Q: The target is a TIGR04222 domain-containing membrane protein from Actinomadura.

Target sequence: MGEHGPYEIAFLTGGAVRVAQTALVALHEGRQVRVSRGTHRVQAVNREADDPVQAALLARVPGTGVLLGDLLRETAESEEVRAIADALKEAGLVRGGLRGALRPTRTGRAARDRAVEDVPADAPGRCAALGPDGVEDARLREILLTKDPKPLKLDQGRRRGHHDLESSNLSDTQYGP

Starting minibinder: SEEEAFLRAVEDLIRLMEEYVNASEGEKEARKIRFFNKLNDYTDAVEGFPNADDDFKVFQALASIVDQL

This is the structural model for those sequences.
């Protein structure tokens, strides 16, 4: 087996969310996205994607932007990330997945351990192998390690009908380590 | 001053928020995008200031309000 790509390494070390983080780091390096330290929002600058996972991430960034934690979670749930997991299952690197989490096999753990011992030099590869702590850009590392801000609770006038713009669902979400 | 620049940014964002609220149905999305583009620019402009964390809280609040309108 040849060397594994960054998304395969990312999935083996940190699962679907790590794959999304790796794609975000690549897009940020290429200036396809802006990430705000102050608001924790992501905006698309250039919607050209180098691979299907980047395309899936960009497709989830509206013109108004989106909170980073929401973006990473939604990208991790995408078809394109599931395809990474499915390919690893086909290659014998993970198993399970009926309705439970995929787990690395012995071969998968060996690949994961090698990637952590011989960390790639590029920013997406470092994020894949080490997670956000491996990101050398201190500003981006800080952003990835910070949770989304809690939305304001605007529950006066909750009797306006059955619109679905409620902020309370975001307060209990876990995003990072 | 940095404080004056921040207050002008907040004033401008409130005006843009009012424009979004009052926009016709066909213009709402464009006005919302305009608000968030300016929000991002103002947030980046204050990032290096000594009071940036306090300013960020105000910008986060404005973003949250517009997302819920």
């Amino acid at each position: 087996m040849g060397e594994h790509g960054p998304y395969e390494i990312a999935f083996l070390t940190g699962g679907a969310v790590r794959v999304a983080q790796t794609a975000l780091v690549a897009l940020h390096e290429g200036r396809q996205v802006r990430v705000s330290r102050g608001t924790h929002r992501v905006q698309a600058v250039n919607r050209e994607a180098d691979d299907p996972v980047q395309a899936a991430l960009l497709a989830r960034v509206p013109g108004t932007g989106v909170l980073l934690g929401d973006l990473l979670r939604e990208t991790a749930e995408s078809e394109e990330v599931r395809a990474i997991a499915d390919a690893l299952k086909e290659a014998g690197l993970v198993r399970g997945g009926l309705r439970g989490a995929l787990r690395p096999t012995r071969t998968g753990r060996a690949a994961r351990d090698r990637a952590v011992e011989d960390v790639p030099a590029d920013a997406p590869g470092r994020c894949a192998a080490l997670g956000p702590d491996g990101v050398e850009d201190a500003r981006l590392r800080e952003i990835l390690l910070t949770k989304d801000p809690k939305p304001l609770k605007l529950d006066q006038g909750r009797r306006r009908g059955h619109h679905d713009l409620e902020s309370s669902n975001l307060s209990d979400t876990q995003y990072g380590p | 001053s940095e404080e004056e620049a921040f207050l002008r940014a907040v004033e401008d964002l409130i005006r843009l928020m009012e424009e979004y609220v009052n926009a016709s149905e066909g213009e709402k999305e464009a006005r919302k995008i305009r608000f968030f583009n300016k929000l991002n620019d103002y947030t980046d402009a204050v990032e290096g200031f000594p009071n940036a964390d306090d300013d960020f809280k105000v910008f986060q609040a404005l973003a949250s309000i517009v997302d819920q309108l």

All structures and binding outcomes here are computed predictions, not laboratory measurements.

What does S64V/L69M do? Binder Ser64 lies against target Leu152 and hydrogen-bonds to its backbone, while binder Leu69 has no lasting contact.

A: The variant is predicted to bind more weakly, so the starting design remains the parent. The pose shifts, Val64 meets target Leu154, and Met69 stays free. Binder Ile65 and Gln68 also lose hold of target Leu152, suggesting that the serine hydroxyl helps position this loop, though the two changes are not separated.

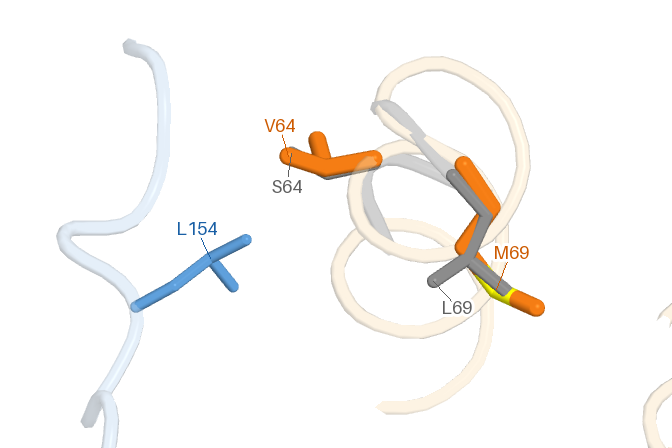
S64V/L69M near target Leu154, with the old binder overlaid on the new pose; old side chains are gray, new ones orange and target residues blue. These views use one predicted model apiece and draw its polar contacts as dashes; the text counts only contacts that most of the models share.

Q: What about N40D? Asn40, in the binder's second helix, touches and hydrogen-bonds to target Gln43.

A: This one is more likely to bind, by the model, and becomes the parent. Asp40 still touches target Gln43, but both it and binder Asn37 lose their hydrogen bonds there. The contacts do not explain the gain, although a negative charge may suit nearby target Arg34.

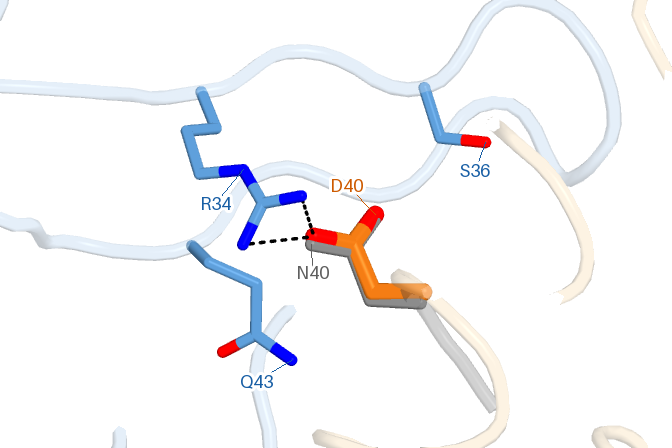
N40D with target Arg34, Ser36 and Gln43.

Q: And L39D/T43Y? Both binder residues rest on target Thr39, and Thr43 also meets target Gly38.

A: Predicted binding is far weaker, and the model cannot place the binder reliably. Tyrosine may be too bulky for this turn, or aspartate may be a poor substitute for a nonpolar contact.

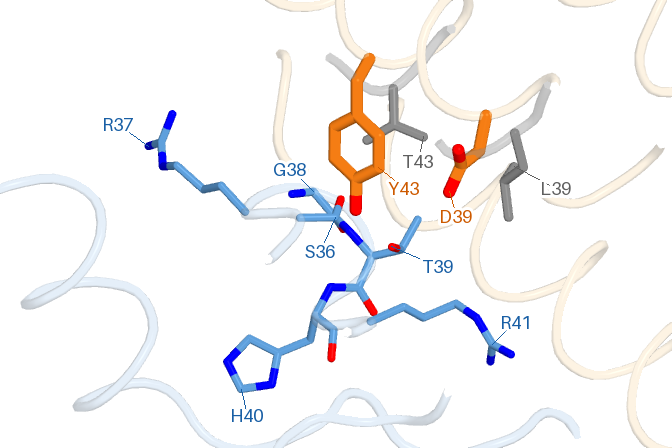
L39D/T43Y overlaid on the parent's pose, beside target residues Ser36 to Arg41.

Q: Phe56, in the binder's third helix, sits against target Gly38. How does F56D fare?

A: It is much less likely to bind, by the model. Asp56 keeps the contact and adds a salt bridge to target Arg37. That apparently cannot replace a broad ring covering the exposed backbone at glycine.

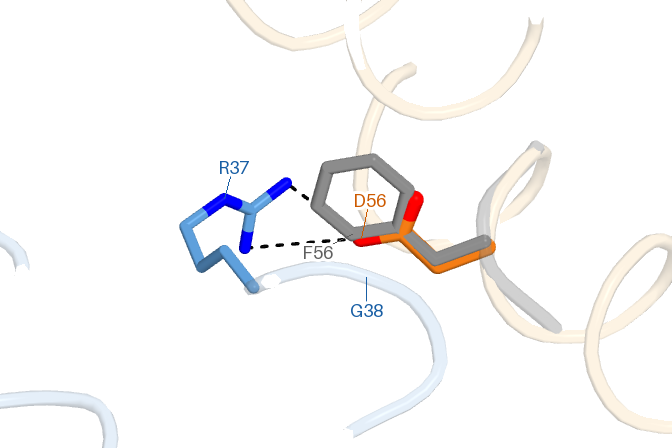
F56D with target Arg37 and Gly38.

Q: E2D changes a residue in the binder's first helix with no regular target contact. What happens?

A: Predicted binding is about the same, and the parent stays. Asp2 is also away from the target, which probably explains the indifference, although binder Phe36 gains a backbone hydrogen bond to target Gln43.

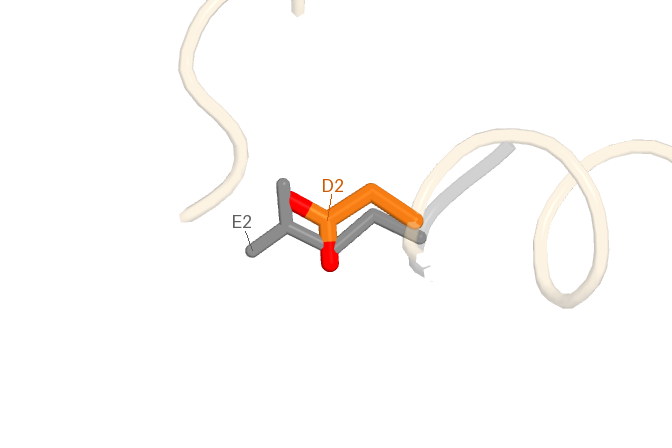
E2D, with the old binder overlaid on the new pose and no target residue close enough to draw.

Q: What of D41N/E47G? Binder Asp41 forms a salt bridge with target Arg34. Binder Glu47, in a loop, forms one with target Arg139 and touches target Arg37.

A: The model sees little difference, so neither change is kept. Asn41 has no stable partner, and Gly47 only grazes target Arg37. Both salt bridges seem dispensable, perhaps because water competes for these charges.

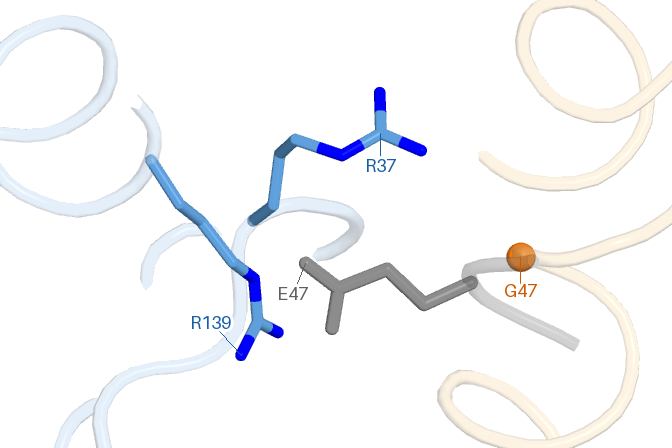
E47G with target Arg37 and Arg139.

Q: How about I33F/F56W? Binder Ile33 lies on target Gly63 and Thr64, and binder Phe56 on target Gly38.

A: The pair is predicted to bind far more weakly, with no dependable pose. Both side chains grow where they meet glycine, so crowding at either site is plausible.

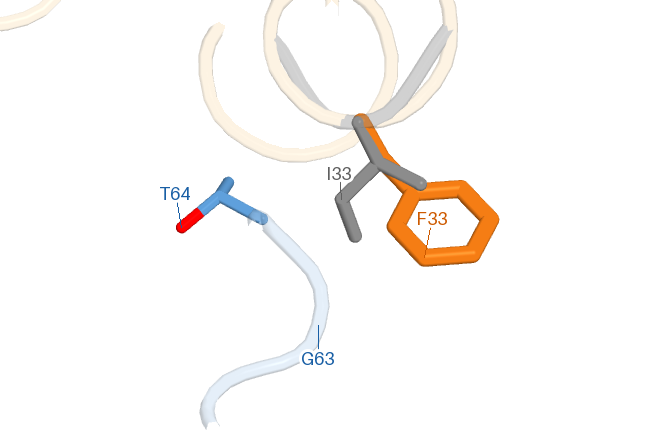
I33F overlaid on the parent's pose, with target Gly63 and Thr64.

Q: D53E/D67E lengthens two acids in the binder's third helix. Asp53 just brushes target Arg37, and Asp67 forms a salt bridge with target Arg41. What follows?

A: The variant is predicted to bind more tightly, and both changes enter the parent. Glu53 now bridges to target Arg37, Glu67 keeps its pairing, and binder Asp40 gains a backbone hydrogen bond to target Arg34. Longer reach may help, as may glutamate's greater preference for helices, but neither change can take sole credit.

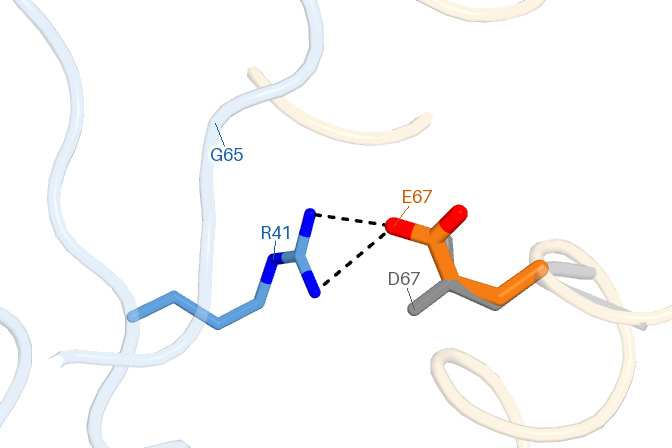
D67E with target Arg41 and Gly65.

Q: What does F59Y/Q60L do? Binder Phe59 skims target Thr39. Binder Gln60 hydrogen-bonds to the backbone of target Gly38 and touches target Pro149.

A: By the model, binding becomes much less likely. Tyr59 makes no lasting contact, and binder Glu53 loses its salt bridge. Leu60 meets target Thr39 and Pro149 but cannot make the side-chain hydrogen bond, a possible cause of the drop.

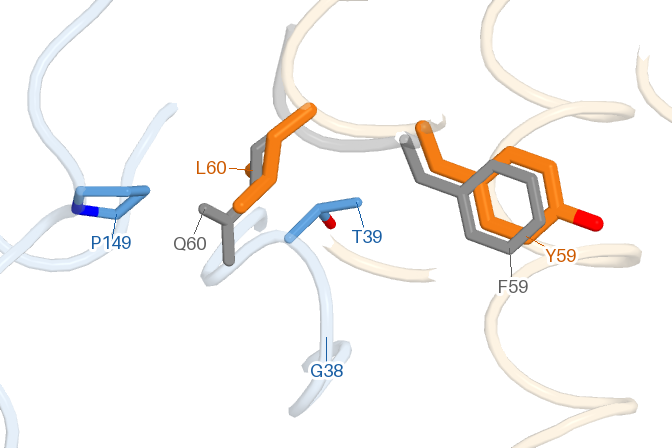
F59Y/Q60L with target Gly38, Thr39 and Pro149.

Q: Binder Ile65 nestles against target Leu152 and Leu154. What about I65S?

A: It is predicted to bind much more weakly. Ser65 hardly reaches target Leu152. A small polar side chain probably leaves these two leucines without the nonpolar cover they need.

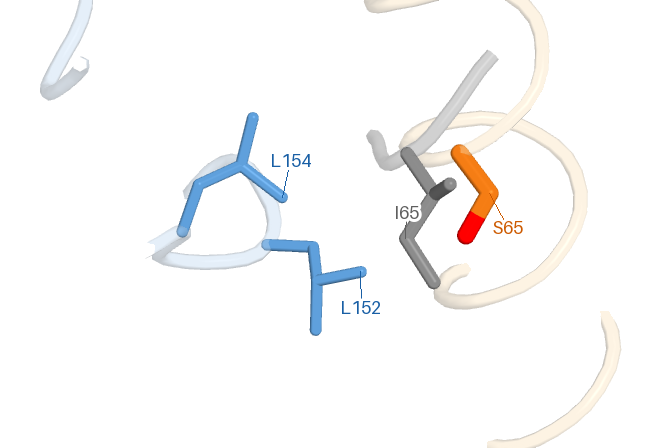
I65S with target Leu152 and Leu154.

Q: And F59R/E67R? Binder Phe59 lightly touches target Thr39, and binder Glu67 pairs with target Arg41.

A: This variant is far less likely to bind, by the model, and its placement is uncertain. Arg67 would face a like charge, and both changes add positive charge near an arginine-rich surface. Losing the ring at binder position 59 could also matter.

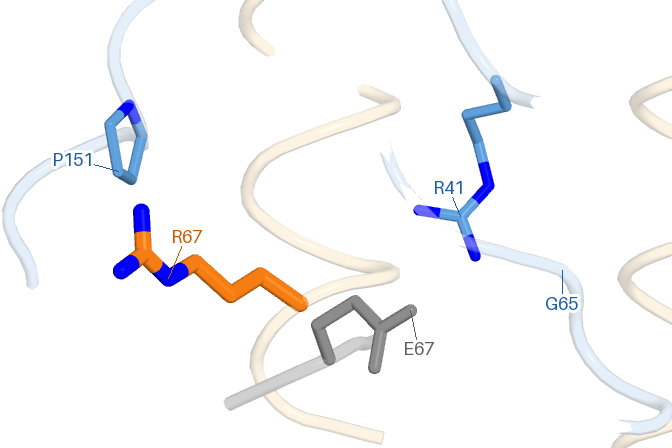
E67R overlaid on the parent's pose, with target Arg41, Gly65 and Pro151.

Q: E67G removes the binder side chain that pairs with target Arg41. How does that go?

A: Predicted binding barely moves, and the parent keeps Glu67. Gly67 has no regular contact, and binder Leu39 slips off target Thr39. The salt bridge looks optional, so any harm from arginine here would more likely come from repulsion or bulk.

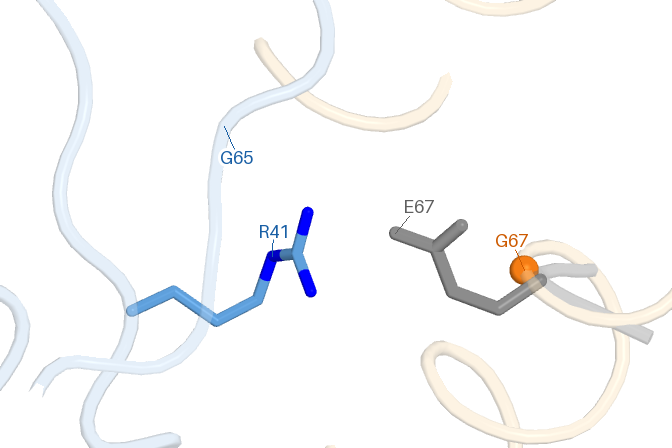
E67G with target Arg41 and Gly65.

Q: Binder Thr43 presses on target Gly38 and Thr39. What does T43A do?

A: Tighter binding is predicted, making this the new parent. Ala43 keeps only the contact with target Gly38. Binder Asp40 now touches target Ser36 and hydrogen-bonds to target Thr39, while binder Asp44 hydrogen-bonds to target Ser36. The smaller side chain seems to let the helix settle closer, consistent with the poor showing of the tyrosine-containing variant.

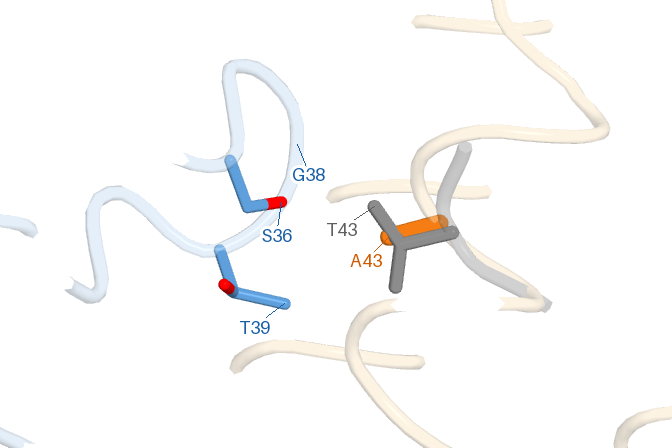
T43A with target Ser36, Gly38 and Thr39.

Q: What about E47S/Q60I? Binder Glu47 touches target Arg37 and pairs with target Arg139. Binder Gln60 bonds to the target's Gly38 backbone and rests on its Pro149.

A: The prediction is for much weaker binding. Ser47 makes a backbone hydrogen bond to target Arg37, and Ile60 keeps only target Pro149. Binder Leu39 and Ala43 lose their contacts, and binder Ile65 moves from target Leu152 to Leu154. Since Glu47 was replaced harmlessly before, the missing glutamine hydrogen bond is the likelier cause.

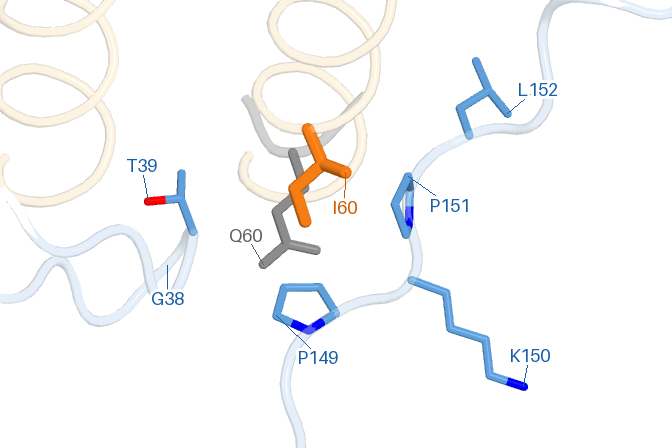
Q60I with target Gly38, Thr39 and Pro149 to Leu152.

Q: Binder Asp41 has a salt bridge to target Arg34. How does D41A fare?

A: It is about as likely to bind as the parent, by the model, and is not kept. Ala41 has no stable contact, and binder Asp44 also loses its bridge to target Arg34. As with asparagine here, that pairing appears to contribute little.

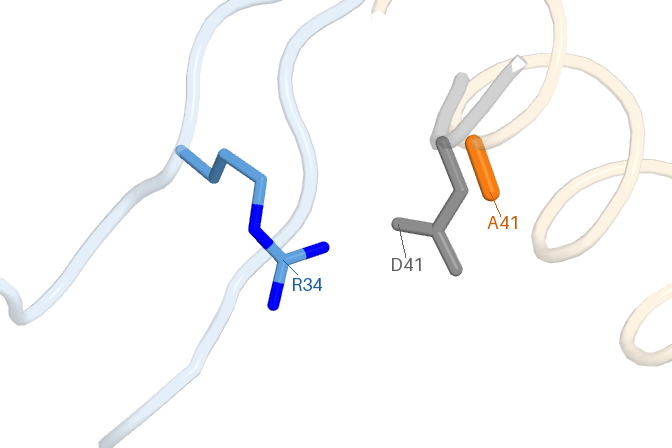
D41A with target Arg34.

Q: And N37Y/L69M? In the current parent, binder Asn37 hydrogen-bonds to target Gln43, while binder Leu69 has no lasting partner.

A: Predicted binding is essentially unchanged, so the parent stands. Tyr37 only brushes target Arg34 and Gln43, and Met69 remains free. Both positions seem tolerant, which points to S64V as the trouble in the earlier pairing with L69M.

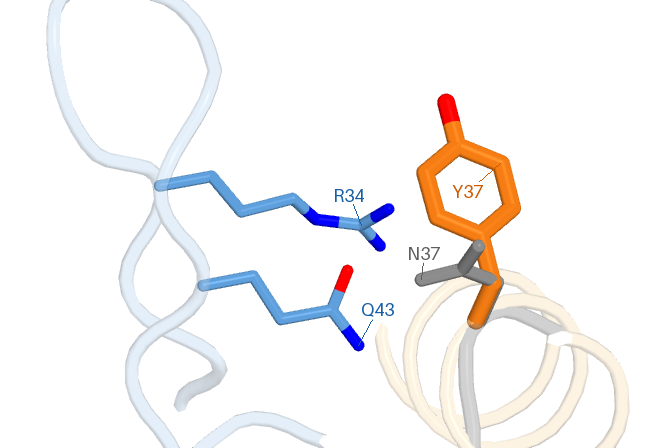
N37Y with target Arg34 and Gln43, the old binder overlaid on the new pose.

Q: What does F36Q/F56H do? Binder Phe36 lies on target Arg41 and Thr64, with a backbone hydrogen bond to target Gln43. Binder Phe56 covers target Arg37 and Gly38.

A: Binding is far less likely, by the model, and no trustworthy pose emerges. Two nonpolar rings give way to polar side chains, probably sacrificing close packing. The share due to each is unknown.

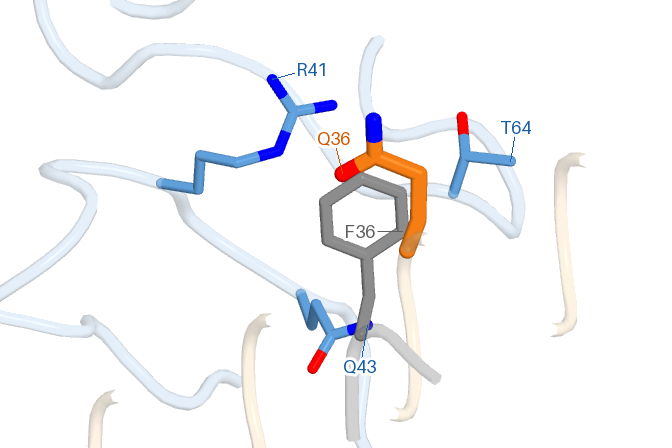
F36Q with target Arg41, Gln43 and Thr64.

Q: What about D44R/F56L? Binder Asp44 pairs with target Arg34 and Arg139 and hydrogen-bonds to target Ser36. Binder Phe56 lies over target Arg37 and Gly38.

A: The variant is predicted to bind more weakly and is set aside. Arg44 sits near the like charge of target Arg34, and Leu56 touches only target Gly38. The pose shifts, and binder Asp40 trades target Ser36 and Thr39 for a salt bridge to target Arg34. Repulsion and reduced packing could both contribute.

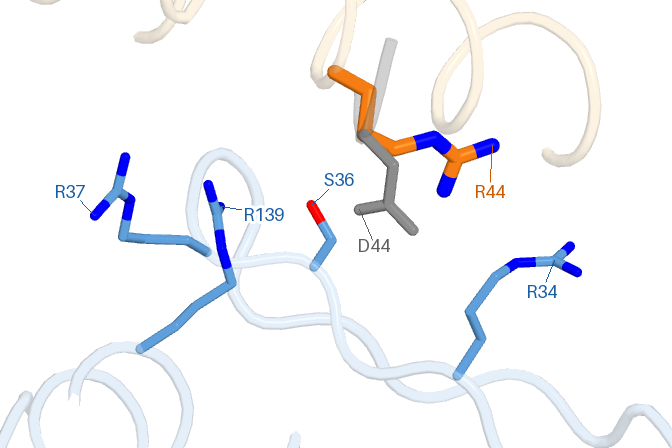
D44R with target Arg34, Ser36, Arg37 and Arg139.

Q: Which design comes out best?

A: The one carrying N40D/T43A/D53E/D67E. It has a confidently modelled interface and is predicted to bind far more tightly than the start.

Final sequence: SEEEAFLRAVEDLIRLMEEYVNASEGEKEARKIRFFNKLDDYADAVEGFPNAEDDFKVFQALASIVEQL

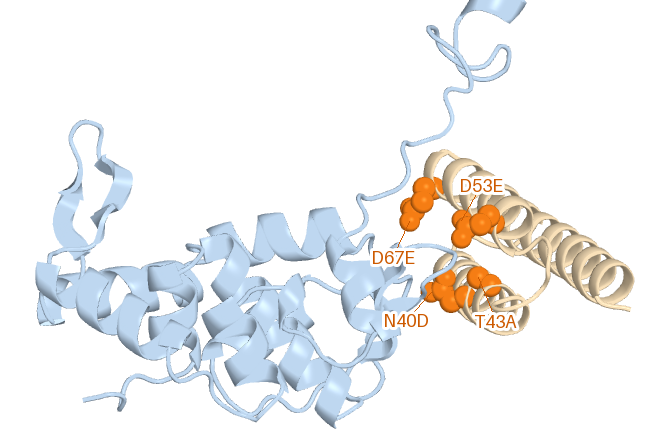
The final complex, with the target pale blue, the binder pale orange and side chains that differ from the start as orange spheres.

Q: What does this target want from a binder?

A: The predictions favor a close fit of the second and third helices around the target's Arg37 to Thr39 turn. That means a small alanine at binder position 43, phenylalanine at 56 and probably a hydrogen-bonding glutamine at 60. The target's Leu152 loop favors nonpolar Ile65 and probably the hydroxyl of Ser64 on the binder. Binder Ile33, Phe36 and Leu39 also look worth keeping, though each was changed only in a pair.

Aspartate is favored at binder position 40 and probably 44, where they hydrogen-bond to the target's Thr39 and Ser36, respectively. Glutamates at binder positions 53 and 67 help as a pair, although Glu53's salt bridge does not persist in the final model. The bridges from binder positions 41, 47 and 67 appear dispensable.

The predictions argue against positive charge facing the target's arginines, extra bulk against its glycines, and giving up close packing or hydrogen bonds to its backbone for a new salt bridge or nonpolar contact.